Mutating a nanobody against a secretion system C-terminal sorting domain

The nanobody covered a surface of β-strands and an adjoining loop on its target, a bacterial secretion system C-terminal sorting domain-containing protein. Hydrophobic side chains lay there among polar and charged ones. All structures and binding changes described here were computed, not observed.

Target sequence: MITPNEFAISQNYPNPFNPTTVISFSLPVAGLVNLEVFNINGRNVGSAQDRPLRDGWMEAGQHNITFDGSDLPSGIYFARMTAEDYTQTQKLVLLK

Starting nanobody: EVQLVESGGGLVQAGGSLRLSCVASGIITDDTVMAWYRQPPGNERDWVATIYQEDTYYADSVKGRFTVSRDNAKNTLYLQMNSLEPEDTATYYCWDLNRDIWGQGTLVTVSS

Predicted starting complex, target first:
Amino acid sequence: MITPNEFAISQNYPNPFNPTTVISFSLPVAGLVNLEVFNINGRNVGSAQDRPLRDGWMEAGQHNITFDGSDLPSGIYFARMTAEDYTQTQKLVLLK
Amino acid sequence: EVQLVESGGGLVQAGGSLRLSCVASGIITDDTVMAWYRQPPGNERDWVATIYQEDTYYADSVKGRFTVSRDNAKNTLYLQMNSLEPEDTATYYCWDLNRDIWGQGTLVTVSS
């Protein structure tokens, strides 16, 4: 197993997606991770309103989290990953 | 710790224009999602515009009148507001989605 040597978030796949996609990211060290999805209005749209897709301790390595847009309208969404000092955002395109 | 400071608000007559600035104390890049919100007196904060990379998005109420832009070299987000109407009266806030931080706001008053 190869441990990543840097924090990174990859382009989600599939993208555009309908209705599910996988958000992939890497952690070089274990730590607290926050992953949230927002619409263009800046509102959280995770599996429960106001809830992050992932919030908690994660081990070093490669991670995959499924995002389900079944209850969302087609449009542009932003996935924000925060870990340590790293923060990065990916654009998600939902086409139903 | 990054802070956002808005400026450029003021009193303007209907039909007029203003340009708001939001200066970040830290580095912003094309990967930073930034937005403008406004809070009319006695009301909730409403979304106005968002910028990510070269893409811009606008609330229907401001489309064609407002333009969001940014200058990453100056760590500054702009909102050009044209054809202002009294309903645009609000405190305008800058938001950095990546850092989840807000500015203090700048008041825009549009008189008839």

Numbering runs sequentially along each chain, without an antibody scheme. Every round began from the best design so far, and mutated positions always belong to the binder.

1. With T to Y at position 50, in CDR2, predicted binding suffered greatly. T50 had hydrogen-bonded to the backbone of target I40, whereas the variant could not be placed reliably. The ring was probably too large to sit so near the target's loop.

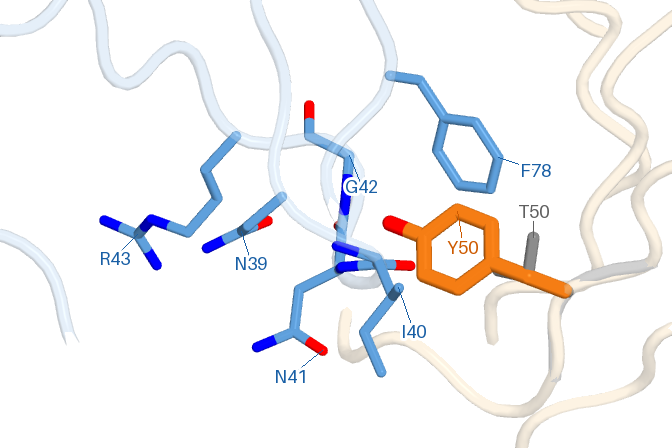
T to Y at position 50, overlaid on the earlier pose near target I40 and N41, with the old side chain gray, the new orange and target residues blue. Each close-up shows one of several predicted models, with close polar atoms joined by dashes; the description keeps to bonds found in a majority of the models.

2. Relative to the starting design, D to N at position 31, in CDR1, was predicted to bind about the same. N31 kept the hydrogen bond and packing with target Q88 and added a bond to target T89's backbone. The negative charge seemed dispensable, and D31 stayed.

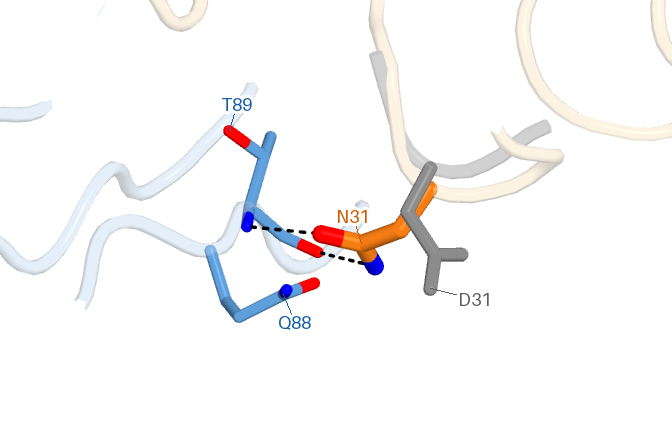
D to N at position 31, beside target Q88 and T89.

3. The mutation of V to Q at position 33, in CDR1, severely compromised predicted affinity. V33 had rested against target F78 and T89; with glutamine, no dependable pose emerged. A longer, polar side chain presumably suited this hydrophobic contact poorly.

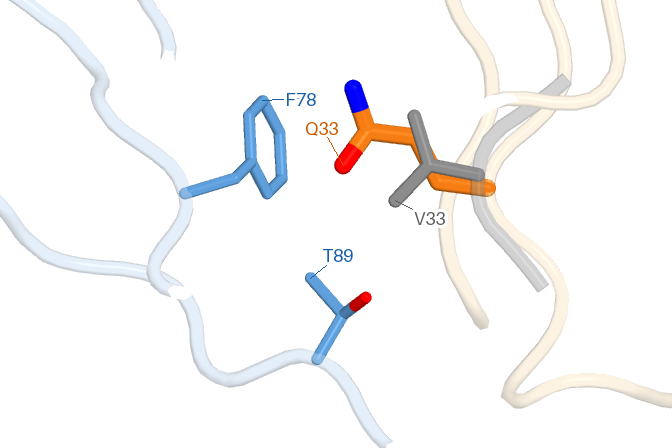
V to Q at position 33, near target F78 and T89.

4. According to the prediction, L to W at position 97, in CDR3, made the binder worse at holding the target. L97 had lain against target F38 and R80, its backbone hydrogen-bonded to R80. The variant's placement was uncertain, perhaps because the rigid indole fitted badly.

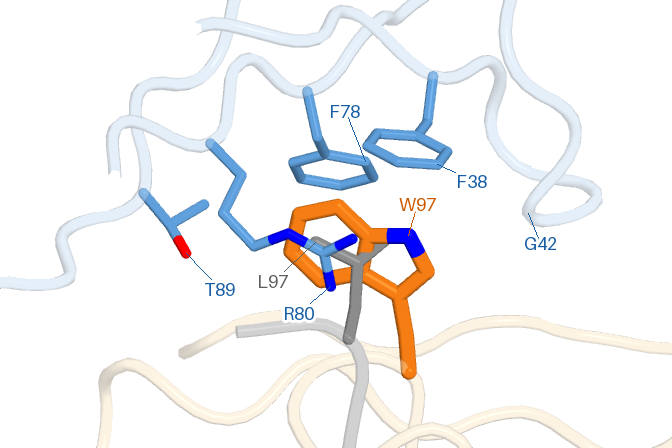
L to W at position 97, near target F38 and R80.

5. When L to M at position 97 was tried, modelled binding held steady. Methionine kept the F38 contact and the backbone bond to R80, while shifting its packing from target R80 to F78. One flexible hydrophobic chain apparently served as well as another, and L97 remained.

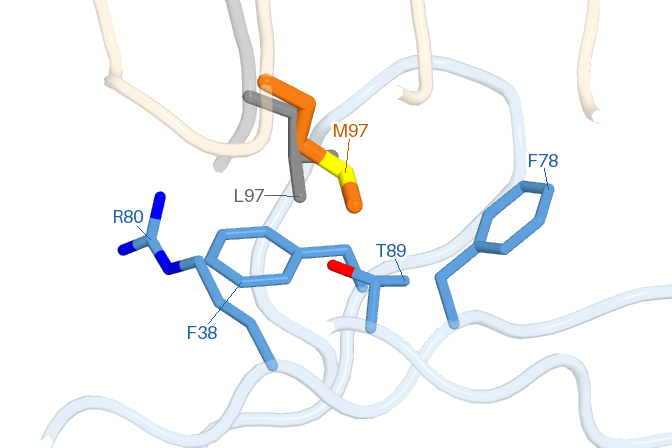
L to M at position 97, among target F38, F78 and R80.

6. As for D to T at position 31 with N to S at position 98, in CDR3, the binder ended up with about the same predicted binding. T31 preserved the contacts with target Q88, and S98 the hydrogen bonds to target T87 and T89, although binder L97 no longer leaned on target R80. Neither mutation was kept.

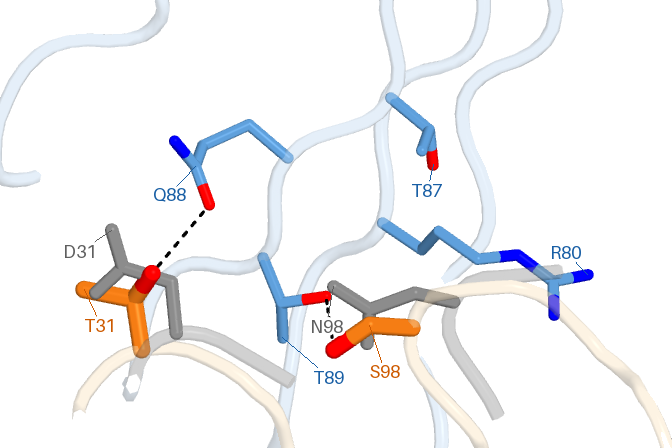
D to T at position 31 and N to S at position 98, along target T87, Q88 and T89.

7. With L to R at position 97, predicted binding improved. Arginine still lay against target F38 but also formed a salt bridge with E36, touched G42, and hydrogen-bonded to N44 and the G42 backbone. Its long stem and charged tip appeared to suit an aromatic surface edged by polar groups, outweighing lost contacts such as the backbone bond to target R80. R97 was carried forward.

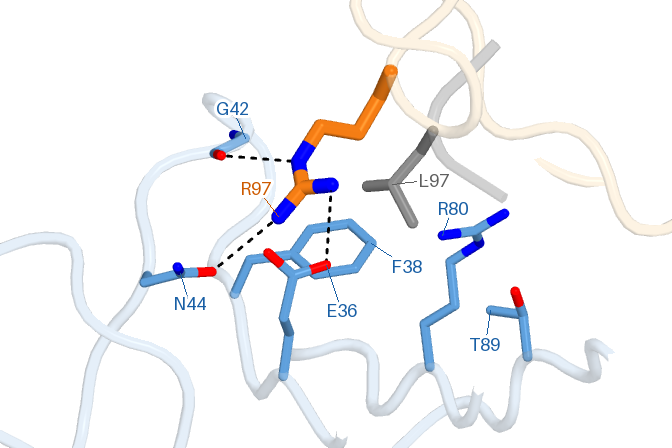
L to R at position 97, with target E36, F38, G42 and N44.

8. Relative to the best design so far, T to Y at position 32, in CDR1, was predicted to bind far better. Threonine had made no lasting contact, whereas tyrosine rested on target T87. Binder V33 also gained packing with target F78 and T89, and binder Y52 with K91, while binder D31 lost its hold on T89. The ring may have helped seat the whole loop, and Y32 was kept.

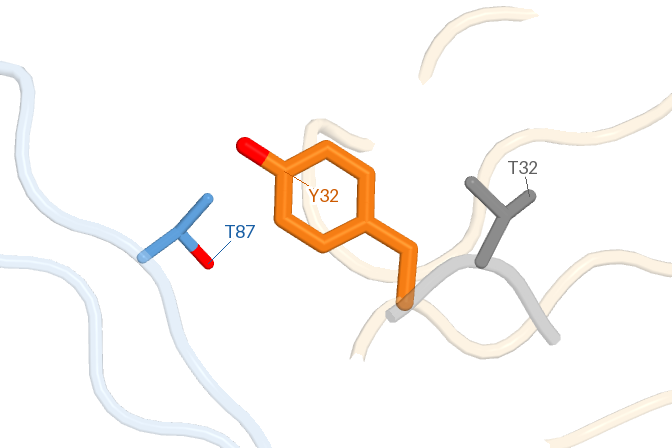
T to Y at position 32, beside target T87.

9. The mutation of Y to E at position 32 sharply compromised predicted affinity. Glutamate did not keep the contact with target T87, and binder N98 lost a hydrogen bond to that residue. Packing by binder V33 and Y52 also diminished, which new contacts between binder D31 and target T89 apparently could not offset.

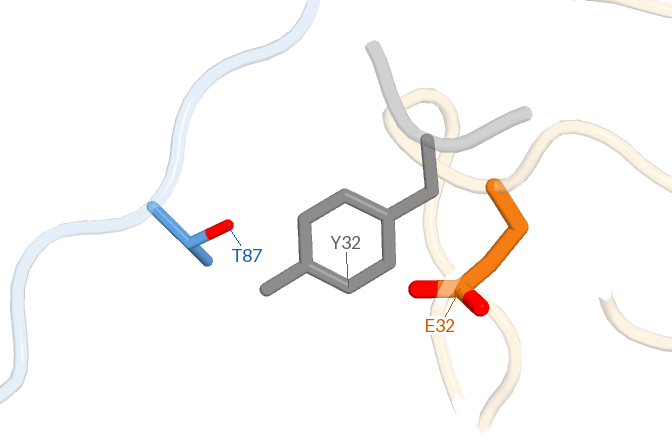
Y to E at position 32, near target T87.

10. According to the prediction, Y to L at position 32 made the binder worse at holding the target. Leucine also failed to stay against target T87, suggesting that hydrophobicity alone could not replace the ring. Y32 stayed.

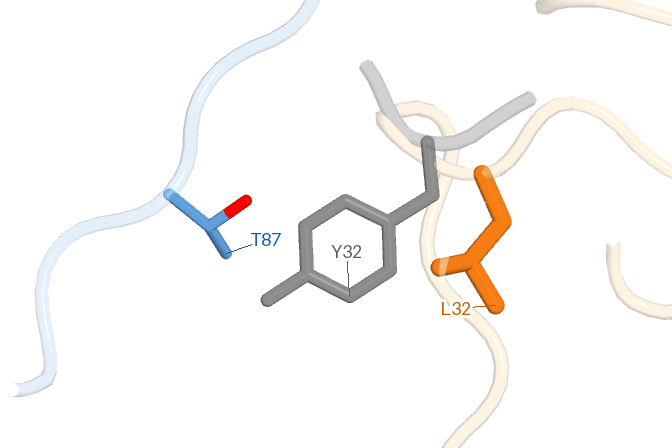
Y to L at position 32, near target T87.

11. When D to K at position 31 and Y to H at position 32 were tried together, modelled binding rose. K31 lay against target Q88, as aspartate had, and added a backbone-to-backbone hydrogen bond with target T89. H32 only grazed target T87, so that contact could not be all that mattered at this position. Neither mutation could be credited alone, and both were carried forward.

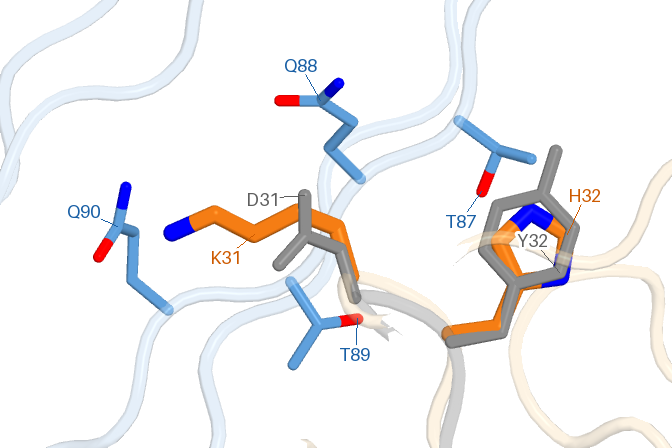
D to K at position 31 and Y to H at position 32, along target T87 to Q90.

12. As for T to V at position 50, the binder ended up with weaker predicted binding. Valine resembles threonine in shape but lacks its hydroxyl, and the hydrogen bond to target I40 gave way to a faint touch. Binder R97 found new bonds to the loop backbone but lost its salt bridge with target E36. Small size alone seemed insufficient, and T50 remained.

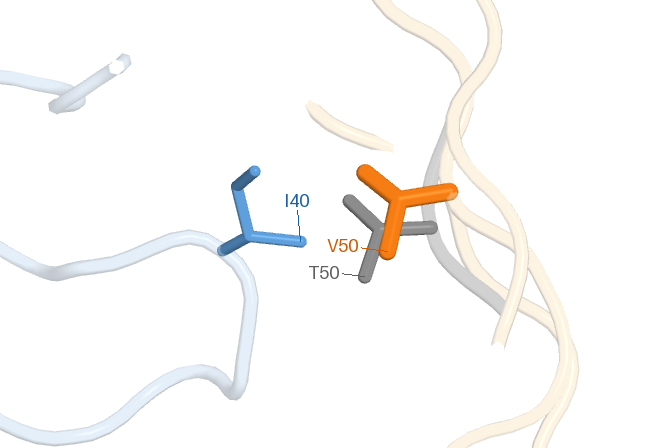
T to V at position 50, beside target I40.

13. With T to K at position 50, predicted binding suffered badly, and no trustworthy pose was found. Lysine can donate hydrogen bonds, but it was probably too long to replace threonine against the backbone of target I40.

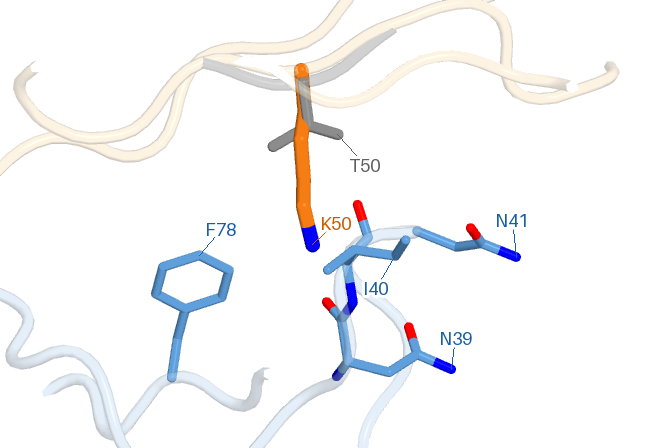
T to K at position 50, overlaid on the earlier pose near target N39, I40 and N41.

14. Relative to the best design so far, Y to V at position 57, in CDR2, was predicted to bind worse. Tyrosine had spanned target I40, I76 and F78, while valine reached only I40. The smaller side chain likely left part of this hydrophobic patch uncovered.

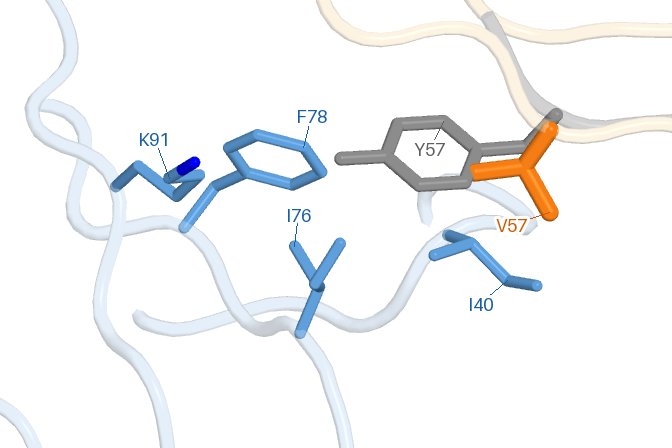
Y to V at position 57, facing target I40, I76 and F78.

15. The mutations of V to R at position 33 and Y to S at position 52, in CDR2, heavily compromised predicted affinity, leaving the pose unresolved. V33 had contacted target F38, F78 and T89. Y52 had covered F78, T89 and K91 and bonded to the T89 backbone. Either introducing a charge or removing the ring could have disrupted this cluster.

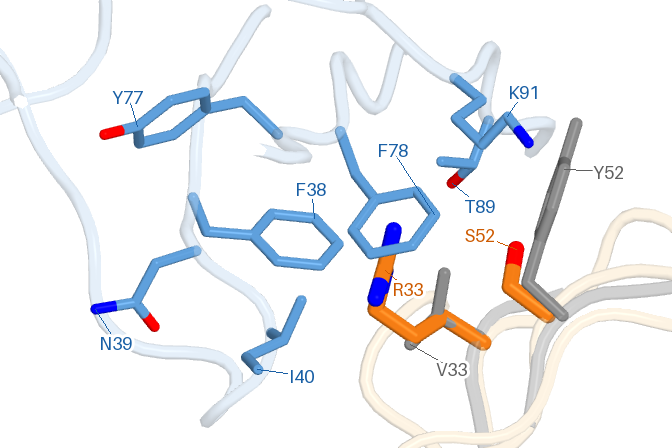
V to R at position 33 and Y to S at position 52, overlaid on the earlier pose near target F38, F78, T89 and K91.

16. According to the prediction, K to S at position 31 with T to F at position 50 made the binder far worse at holding the target. The variant could not be positioned with confidence against target Q88, T89 or I40, the former partners. Phenylalanine was the likelier cause, given tyrosine's result at position 50, but it was not tested alone.

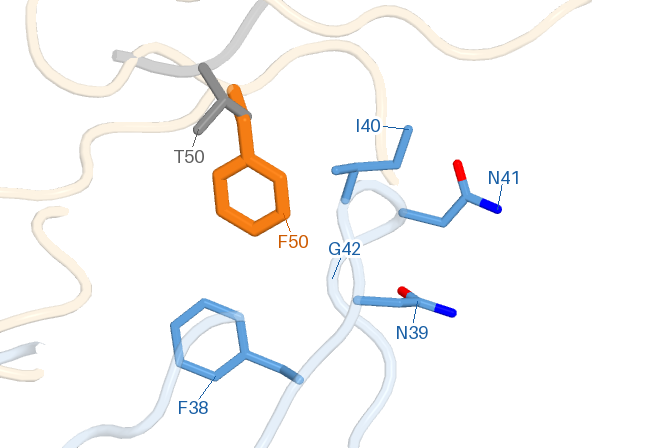
T to F at position 50, near target I40, N41 and G42.

17. When D to E at position 55, in CDR2, was tried with N to Q at position 98, modelled binding dropped steeply. E55 kept the salt bridge to target K91, and Q98 kept its hydrogen bonds while shifting its packing from target R80 to Q88. However, binder K31 lost its contacts with Q88 and T89, and binder V33 left T89. Lengthening either side chain may have displaced CDR1.

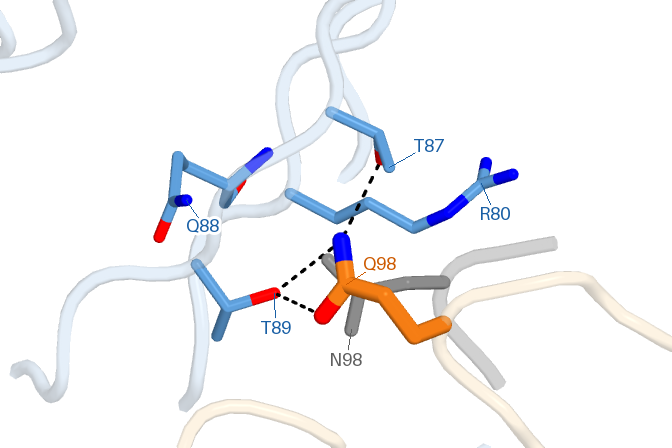
N to Q at position 98, among target R80, T87, Q88 and T89.

18. As for R to Y at position 97, the binder ended up with far weaker predicted binding. Tyrosine touched target G42 and made a backbone bond to R80, but gave up the E36 salt bridge, the F38 packing and the hydrogen bonds to G42 and N44. As with tryptophan, a ring seemed ill suited here.

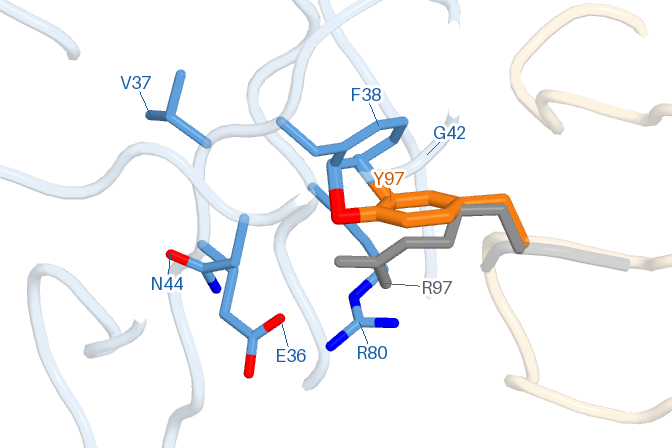
R to Y at position 97, near target E36, F38, G42 and N44.

19. With D to E at position 55 and R to K at position 97, predicted binding suffered. Both salt bridges survived, to target K91 and E36, but K97 lacked arginine's packing against target G42. Binder Y57 also left target F78, and binder N98 lost its backbone bond to target R80. The blame could not be divided, and D55 and R97 stayed.

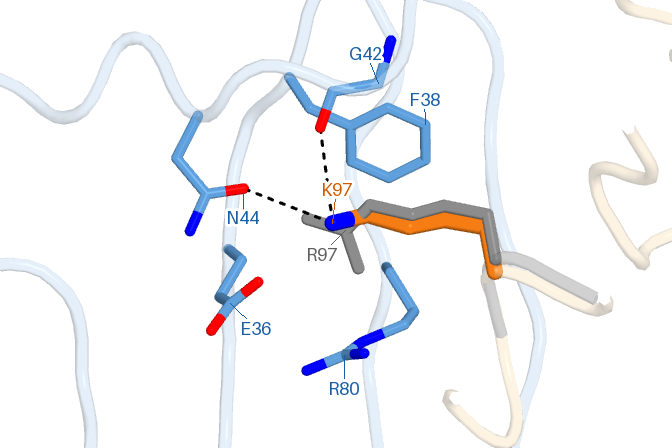
R to K at position 97, with target E36, F38, G42 and N44.

The best design overall came from round 11 and carried K31, H32 and R97. It had a confidently modelled interface and was predicted to bind far better than the start.

Final nanobody: EVQLVESGGGLVQAGGSLRLSCVASGIITDKHVMAWYRQPPGNERDWVATIYQEDTYYADSVKGRFTVSRDNAKNTLYLQMNSLEPEDTATYYCWDRNRDIWGQGTLVTVSS

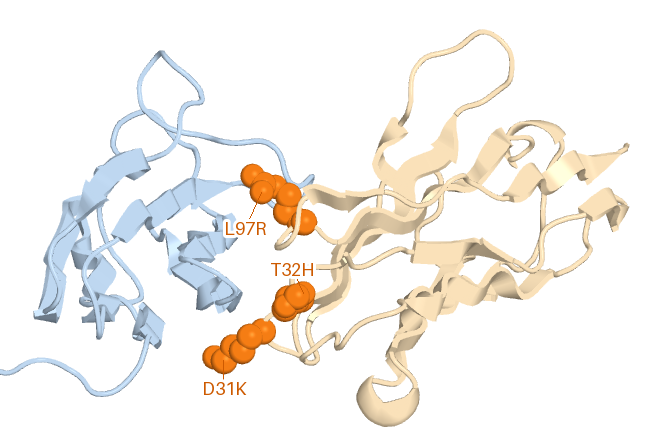
The final complex, with the target pale blue, the binder pale orange and side chains that differ from the start as orange spheres.

The predictions favored covering the target's hydrophobic patch of F38, I40, I76 and F78 with a compact nonpolar residue at binder position 33 and aromatic rings at 52 and 57. Against the target's loop, they favored a small hydroxyl-bearing residue at 50, with unmutated binder Y37, W47 and W95 alongside. Arginine at 97 paired with target E36 despite the nearby positive R80, while binder D55 met target K91 and binder N98 bonded to target R80, T87 and T89. Position 31 tolerated several polar residues, and position 32 did best with a ring, either tyrosine or histidine accompanied by K31.

The predictions disfavored bulk or loss of the hydroxyl at 50, long polar side chains at 33, a small residue at 57, aromatics at 97, and glutamate or leucine in place of the ring at 32. Glutamate at 55 and glutamine at 98 also warranted caution, although neither was tested alone.